# Editing a helical minibinder against an HU family protein

A phenylalanine on one of the target's strands lay amid a broad hydrophobic surface, with the binder's first helix running across it. The target was an HU family DNA-binding protein from Bacteria candidate phyla, and the binder was a 67-residue, three-helix miniprotein. All structures and outcomes here were computed rather than measured, so the effects are plausible but unconfirmed.

Target sequence: MTRADLIEVLAFASGSSKAASERALNAFLAGIRDGLRNGGSTTISGFGTFVVARRAARNGTNPRTGRGIRIPPARVPRFRPSRGLRAALR

Starting binder: DDNARFALKMFFVIAGLITMRESGDPDAEKMEKKLNEIVEAVKNGESRETVQKKLNKLVEKIQKKLQ

Computed backbone of the complex, before any changes:
Amino acid sequence: MTRADLIEVLAFASGSSKAASERALNAFLAGIRDGLRNGGSTTISGFGTFVVARRAARNGTNPRTGRGIRIPPARVPRFRPSRGLRAALR
Amino acid sequence: DDNARFALKMFFVIAGLITMRESGDPDAEKMEKKLNEIVEAVKNGESRETVQKKLNKLVEKIQKKLQ
Repeated sequence: MTRADLIEVLAFASGSSKAASERALNAFLAGIRDGLRNGGSTTISGFGTFVVARRAARNGTNPRTGRGIRIPPARVPRFRPSRGLRAALR
Repeated sequence: DDNARFALKMFFVIAGLITMRESGDPDAEKMEKKLNEIVEAVKNGESRETVQKKLNKLVEKIQKKLQ
């Protein structure tokens, strides 16, 4: 699946030109990429927010031995749809 | 507007797949294959209704993952 494939489907879906669909897709992907690279958040108005959430390091327990194990910290992306997007998805 | 909803669903799917892939969700590849099926449906000239049905199913699956 290629970028050109996504542009074709977006033009099909929106009824917009391929050129308009390409610009929209490029801006969308750039916004996500920049937000993920910086480790912060980015909000696309009317659509939602991408946020990199930190999952803190924590101790777990090996159920076999009862000994503690360390679960390392992680940075994981989350996407939070806006109310408008959630309504459109129903 | 039906066109706007359809396009929003496509962007939602794209956003969800990026999120799943970047977070290491083991089902990311399966969902990417389902998106590719939608792409092929459009290329093969399948009806807008058929493509929307496929898209709606994928939207639902991704919504469950992103809860």

That phenylalanine was the target's F47. Binder helix 1 covered it and the nearby target residues F28, F50 and F79, while helices 2 and 3 reached the target's N-terminal and C-terminal helices. Each step edited the best design so far, called the parent. Edits always refer to the binder; both chains have an F12, so each is identified by its owner.

## 1. A7->M/V42->M

Predicted affinity decreased sharply with A7->M/V42->M. In the parent, A7 on helix 1 rested against target S14, and V42 on helix 2 against target V9 and F12. The variant could not be placed on the target with confidence, so its contacts were unknown. Either long methionine may have crowded a spot suited to a compact side chain. The starting design remained the parent.

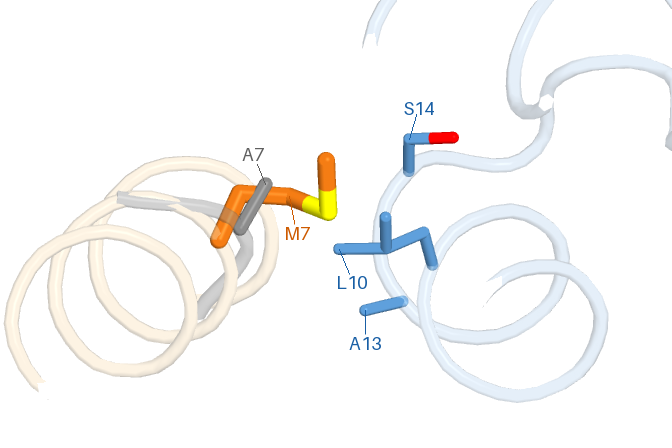
A7->M near target L10, A13 and S14, with the old side chain in gray, the new one in orange and target residues in blue. Each close-up shows one of several predicted models, with close polar atoms joined by dashes; some don't hold up in repeat predictions, and the text doesn't count them.

## 2. D1->S

D1->S was predicted to improve binding, and this variant became the parent. Position 1 lay in the binder's N-terminal loop, where neither aspartate nor serine made lasting contact with the target. The edit removed a negative charge just ahead of helix 1, but the contacts did not explain the gain.

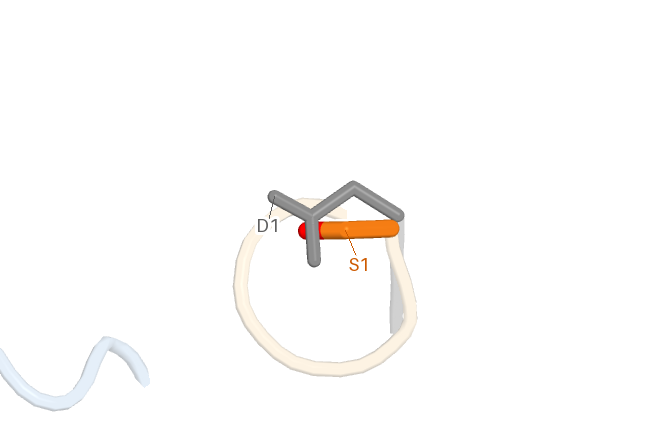
D1->S, with no target residue close enough to be drawn.

## 3. F12->M

The F12->M variant was expected to be a much weaker binder. The binder's F12, on helix 1, had nestled against target F79, L85 and L89. Methionine kept the leucines but lost F79, which binder L66 now touched. A flexible chain probably could not span this patch as a broad, rigid aromatic ring did. The parent kept its phenylalanine.

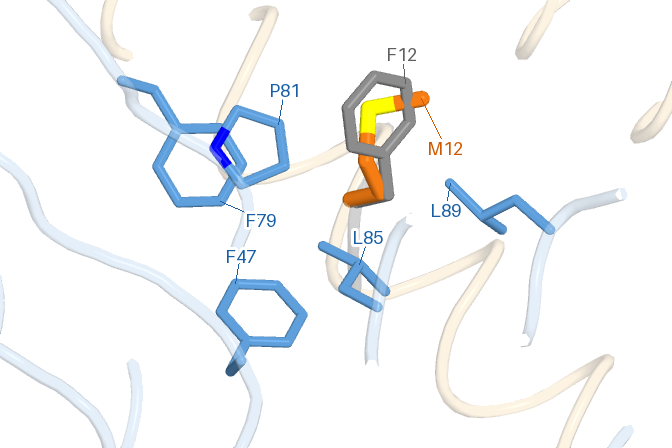
F12->M among target F47, F79, P81, L85 and L89.

## 4. R48->K

R48->K was predicted to impair binding and was dropped. From helix 3, the binder's R48 had lain against target F12 and hydrogen-bonded to the backbone of target F12 and A13. Lysine preserved the packing and the positive charge, but the hydrogen bonds disappeared. The likely advantage of arginine was its forked guanidinium group, which can reach neighboring backbone carbonyls together.

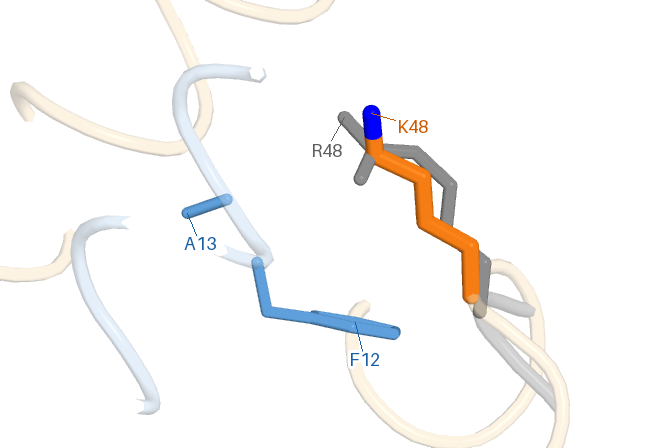
R48->K beside target F12 and A13.

## 5. A7->H

With A7->H, predicted affinity decreased steeply, and the parent stayed as it was. Histidine retained the alanine's contact with target S14 and also reached target L10. Elsewhere, binder L8 exchanged target F47 for A88, binder T19 lost target R78, and binder L35 gained target L6. These shifts suggested that the bulky, polar ring had disturbed the seating of helix 1.

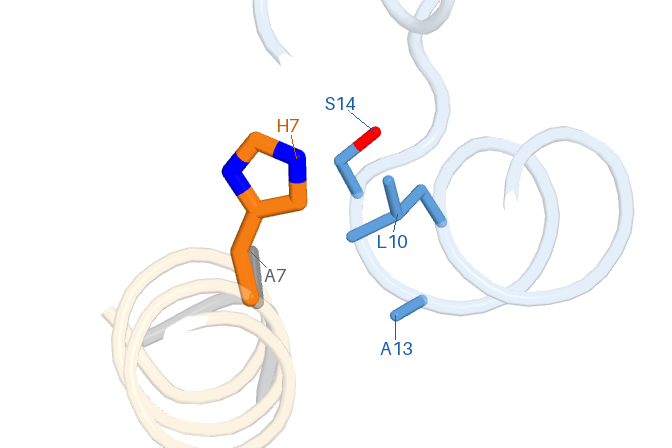
A7->H next to target L10, A13 and S14.

## 6. F12->P/V42->Y

F12->P/V42->Y was predicted to impair binding severely and was discarded. No reliable complex emerged to compare with the parent, where binder F12 met target F79, L85 and L89, and binder V42 met target V9 and F12. Proline removed the aromatic ring and probably disrupted helix 1, since it lacks a backbone NH. Tyrosine may also have been too large for the valine's place; the effects could not be separated.

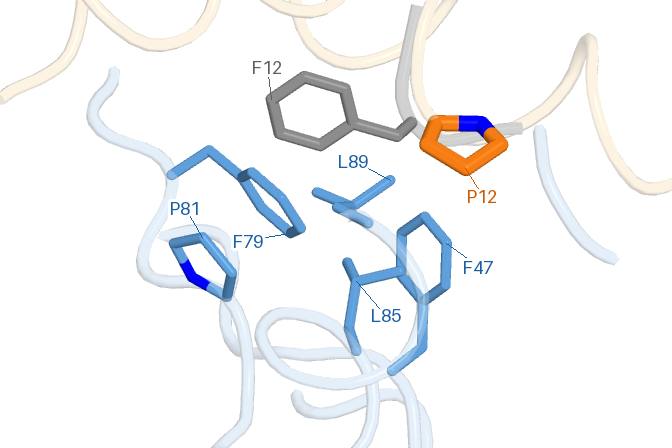
F12->P, with the variant laid onto the earlier design's pose, near target F79, L85 and L89.

## 7. A7->V/E22->A

The A7->V/E22->A variant was expected to be a stronger binder, and it became the parent. On helix 1, V7 touched target A13 as well as S14, while A22 kept the contact that glutamate had made with target P77. Binder L8 lost target F47. Valine may have added nonpolar surface without the bulk of histidine, and alanine may have suited the nonpolar proline better than a charged side chain did. Neither edit was tried alone, so the credit could not be assigned.

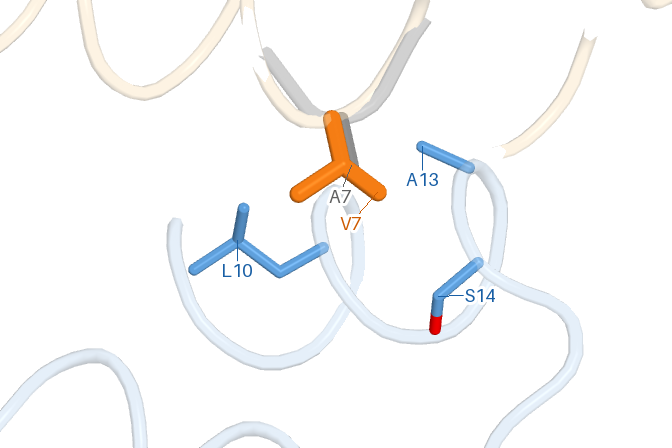
A7->V alongside target L10, A13 and S14.

## 8. F11->L/S23->A

A large decrease in predicted affinity followed F11->L/S23->A, so neither edit was kept. The binder's F11, midway along helix 1, had reached target L10, A24, L25, F28 and F47. Leucine lost A24 and L25. Binder A23 still touched target P77 as serine had, while binder I14 gained target L6 and binder V39 lost target M1. The less completely filled pocket was the most visible change, though this pair alone could not establish the cause.

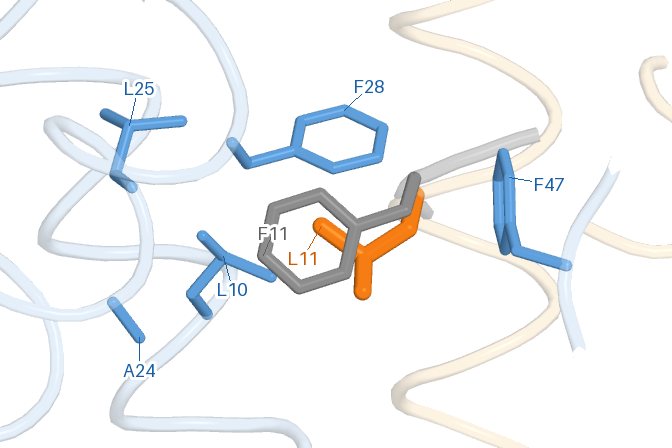
F11->L amid target L10, A24, L25, F28 and F47.

## 9. V39->I

Predicted affinity was essentially unchanged by V39->I, and the parent was retained. On helix 2, isoleucine met the same target residues as valine: M1, D5 and V9. Binder I14 gained target L6, and binder R5 lost its hydrogen bond to the backbone of target R90. The site apparently accepted a slightly larger beta-branched side chain without rewarding it.

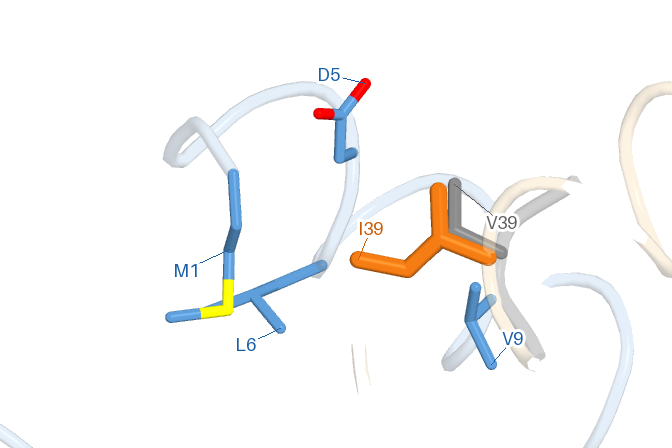
V39->I near target M1, D5, L6 and V9.

## 10. M10->F/T19->S

M10->F/T19->S was predicted to leave binding about the same and was not carried forward. On helix 1, F10 added target L6 to the methionine's contacts with target V9 and L10. Threonine at 19 had touched target P77 and R78; serine instead met R78 and F79 and hydrogen-bonded to the F79 backbone.

Binder V7, L8 and F12 gained target L10, F47 and P81, respectively, while binder I18 lost target I32 and binder S23 lost target P77. The gains and losses may have offset each other.

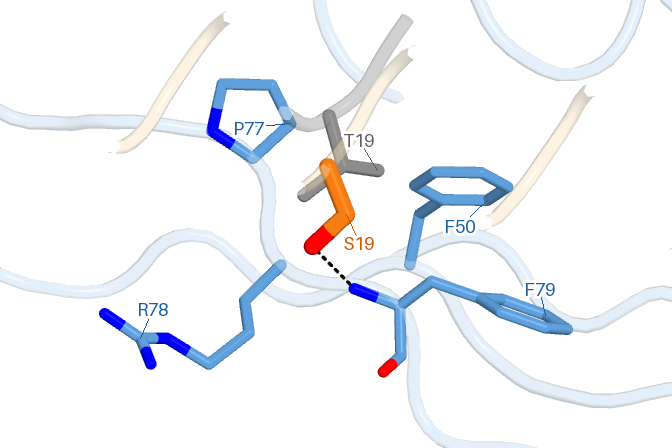
T19->S beside target F50, P77, R78 and F79.

## 11. F6->Y/V39->L

The F6->Y/V39->L variant was expected to be a far weaker binder and was set aside. On helix 1, phenylalanine had lain against target F12 and A13, whereas tyrosine met A13 and S14. On helix 2, leucine added target E8 to the valine's contacts with M1, D5 and V9. The hydroxyl may have drawn the ring away from its aromatic partner, or leucine may have fitted less well than valine and isoleucine. Either edit could have been responsible.

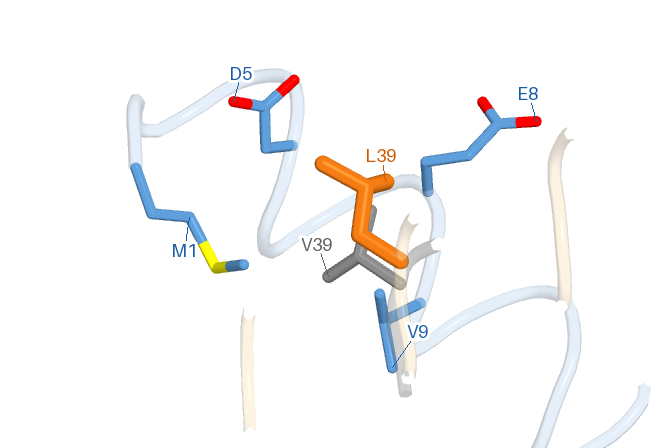
V39->L near target M1, D5, E8 and V9.

## 12. F11->L

On its own, F11->L decreased predicted affinity, and the parent kept F11. Leucine again held target L10, F28 and F47 but fell short of A24 and L25. New contacts from binder L8 to target F47 and binder I14 to target L6 did not compensate, suggesting that the pocket favored the full reach of the ring. The loss was smaller than in step 8, so S23->A had probably contributed there, although its preserved contact did not show how.

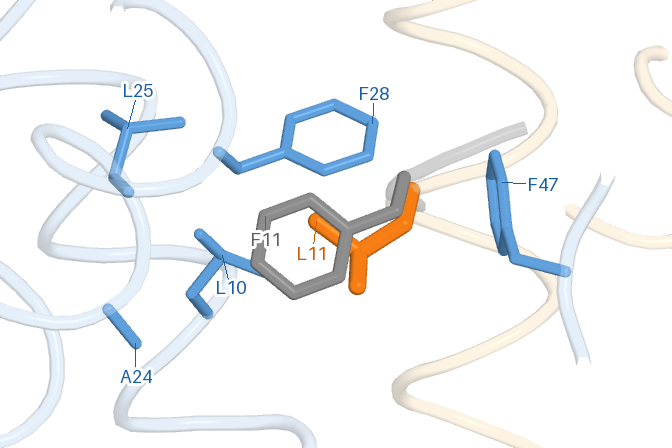
F11->L surrounded by target L10, A24, L25, F28 and F47.

## 13. G16->S

G16->S made little difference to predicted affinity and was not adopted. The glycine, in helix 1, had no consistent target contact, and serine only grazed target F79. Binder T19 gained target F50, while binder I18 lost target I32. A small polar group seemed to be tolerated at this margin of the interface.

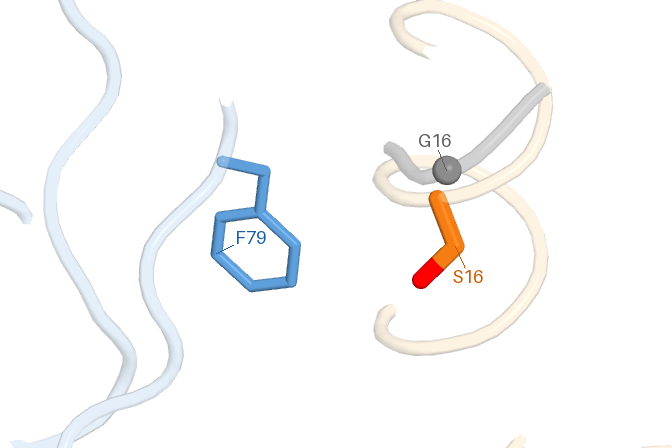
G16->S next to target F79.

## 14. L8->Q/F11->L

L8->Q/F11->L was predicted to impair binding greatly, leaving the parent in place. Binder L8, on helix 1, had rested on target L85; glutamine touched target A88 instead. Binder L11 once more missed target A24 and L25. Binder I14 gained target L6, and binder R5 lost its hydrogen bond to the target R90 backbone. Because the decrease exceeded that of F11->L alone, placing a polar amide on this hydrophobic surface probably carried an additional cost.

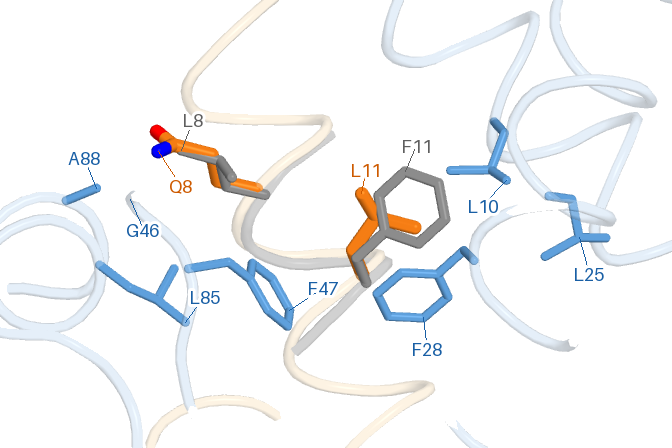
L8->Q/F11->L among target L10, L25, F28, F47, L85 and A88.

## 15. N3->I

With N3->I, the design was expected to be a weaker binder, and the edit was dropped. Near the start of helix 1, asparagine had both touched target S14 and hydrogen-bonded to its backbone. Isoleucine kept the contact, but its hydrocarbon side chain could not form the bond. This edge of the site appeared to favor a polar partner over extra hydrophobic bulk.

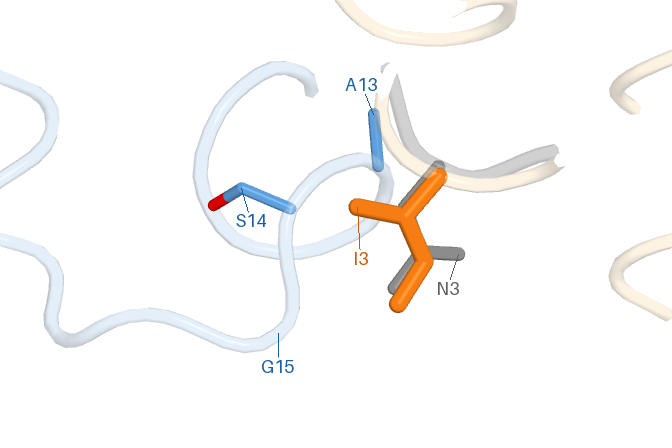
N3->I near target A13, S14 and G15.

## 16. N36->S

Predicted affinity held roughly steady with N36->S, so the parent was unchanged. Asparagine on helix 2 had leaned against target M1, which the shorter serine only brushed. Binder S23 also lost target P77. Both contacts were peripheral and apparently contributed little in this setting.

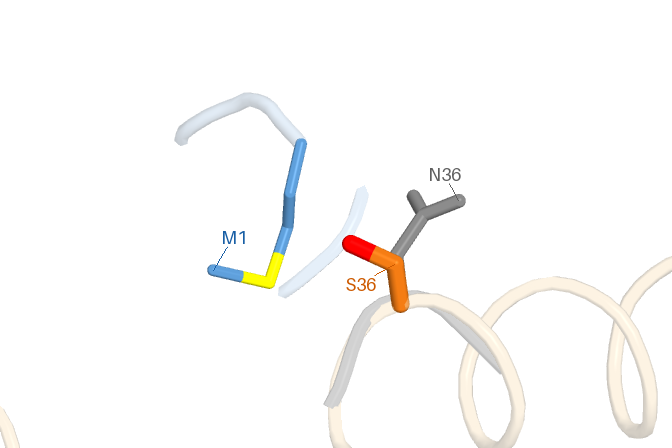
N36->S beside target M1.

## 17. F12->N/I18->V

Predicted affinity decreased drastically for F12->N/I18->V, and the edits were not kept. In the parent's helix 1, F12 covered target F79, L85 and L89, and I18 touched target I32. The variant's position on the target was too uncertain to read contacts from. Small, polar asparagine was probably a poor match for the hydrophobic patch, consistent with step 3, but the shorter valine may also have contributed.

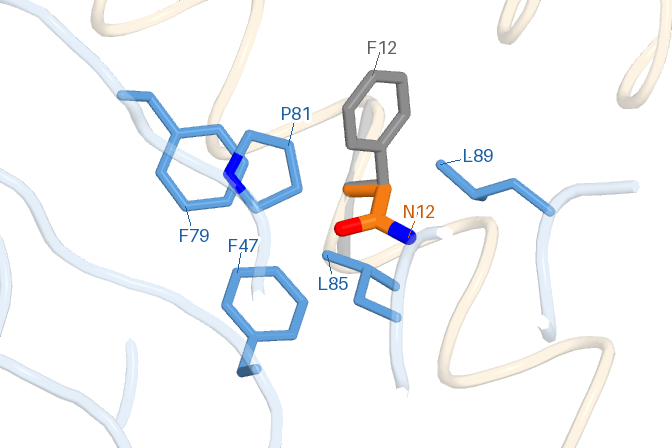
F12->N, with the variant laid onto the earlier design's pose, near target F79, L85 and L89.

## The resulting design

The best design was the one from step 7, carrying D1->S/A7->V/E22->A. It was expected to be a much stronger binder than the start, and its interface was predicted with confidence.

Final binder: SDNARFVLKMFFVIAGLITMRASGDPDAEKMEKKLNEIVEAVKNGESRETVQKKLNKLVEKIQKKLQ

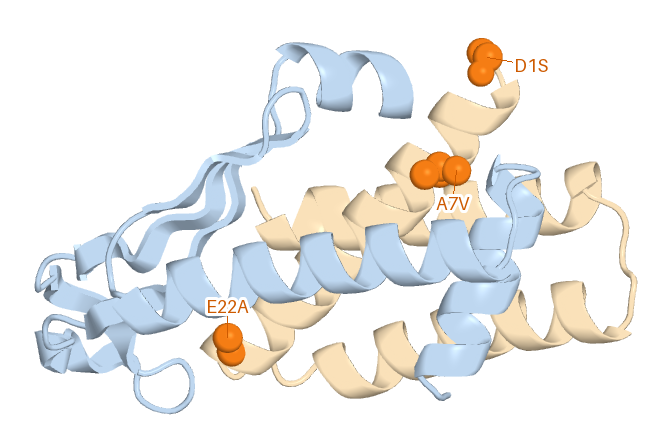
The whole final complex, with the target in pale blue, the binder in pale orange and the side chains that differ from the start as orange spheres.

## What the predictions favor for this target

The predictions favored a hydrophobic helix anchored by aromatic rings. Binder F11 filled the pocket of target L10, A24, L25, F28 and F47, and binder F12 bridged target F79, L85 and L89. Smaller or more flexible replacements were disfavored at both. Leucine at binder position 8, against target L85, also appeared preferable to a polar residue.

At the rim, the predictions favored side chains that hydrogen-bond to the target backbone: binder N3 to target S14, and binder R48 to target F12 and A13. Even lysine did not replace the arginine. Binder R5's backbone hydrogen bonds and binder K43's salt bridge to target D5 were present but never edited.

Compact side chains suited binder position 7, where valine was favored together with alanine at 22 and histidine was strongly disfavored. Serine was preferred to aspartate at position 1, for no evident reason. Valine or isoleucine served at 39, and serine was neutral at 16 and 36. Enlarging binder V42 or adding a hydroxyl to F6 looked risky, though only in paired edits. Above all, the predictions argued against shrinking the aromatic anchors, putting polar groups or proline in the hydrophobic core, and giving up the backbone hydrogen bonds of N3 and R48.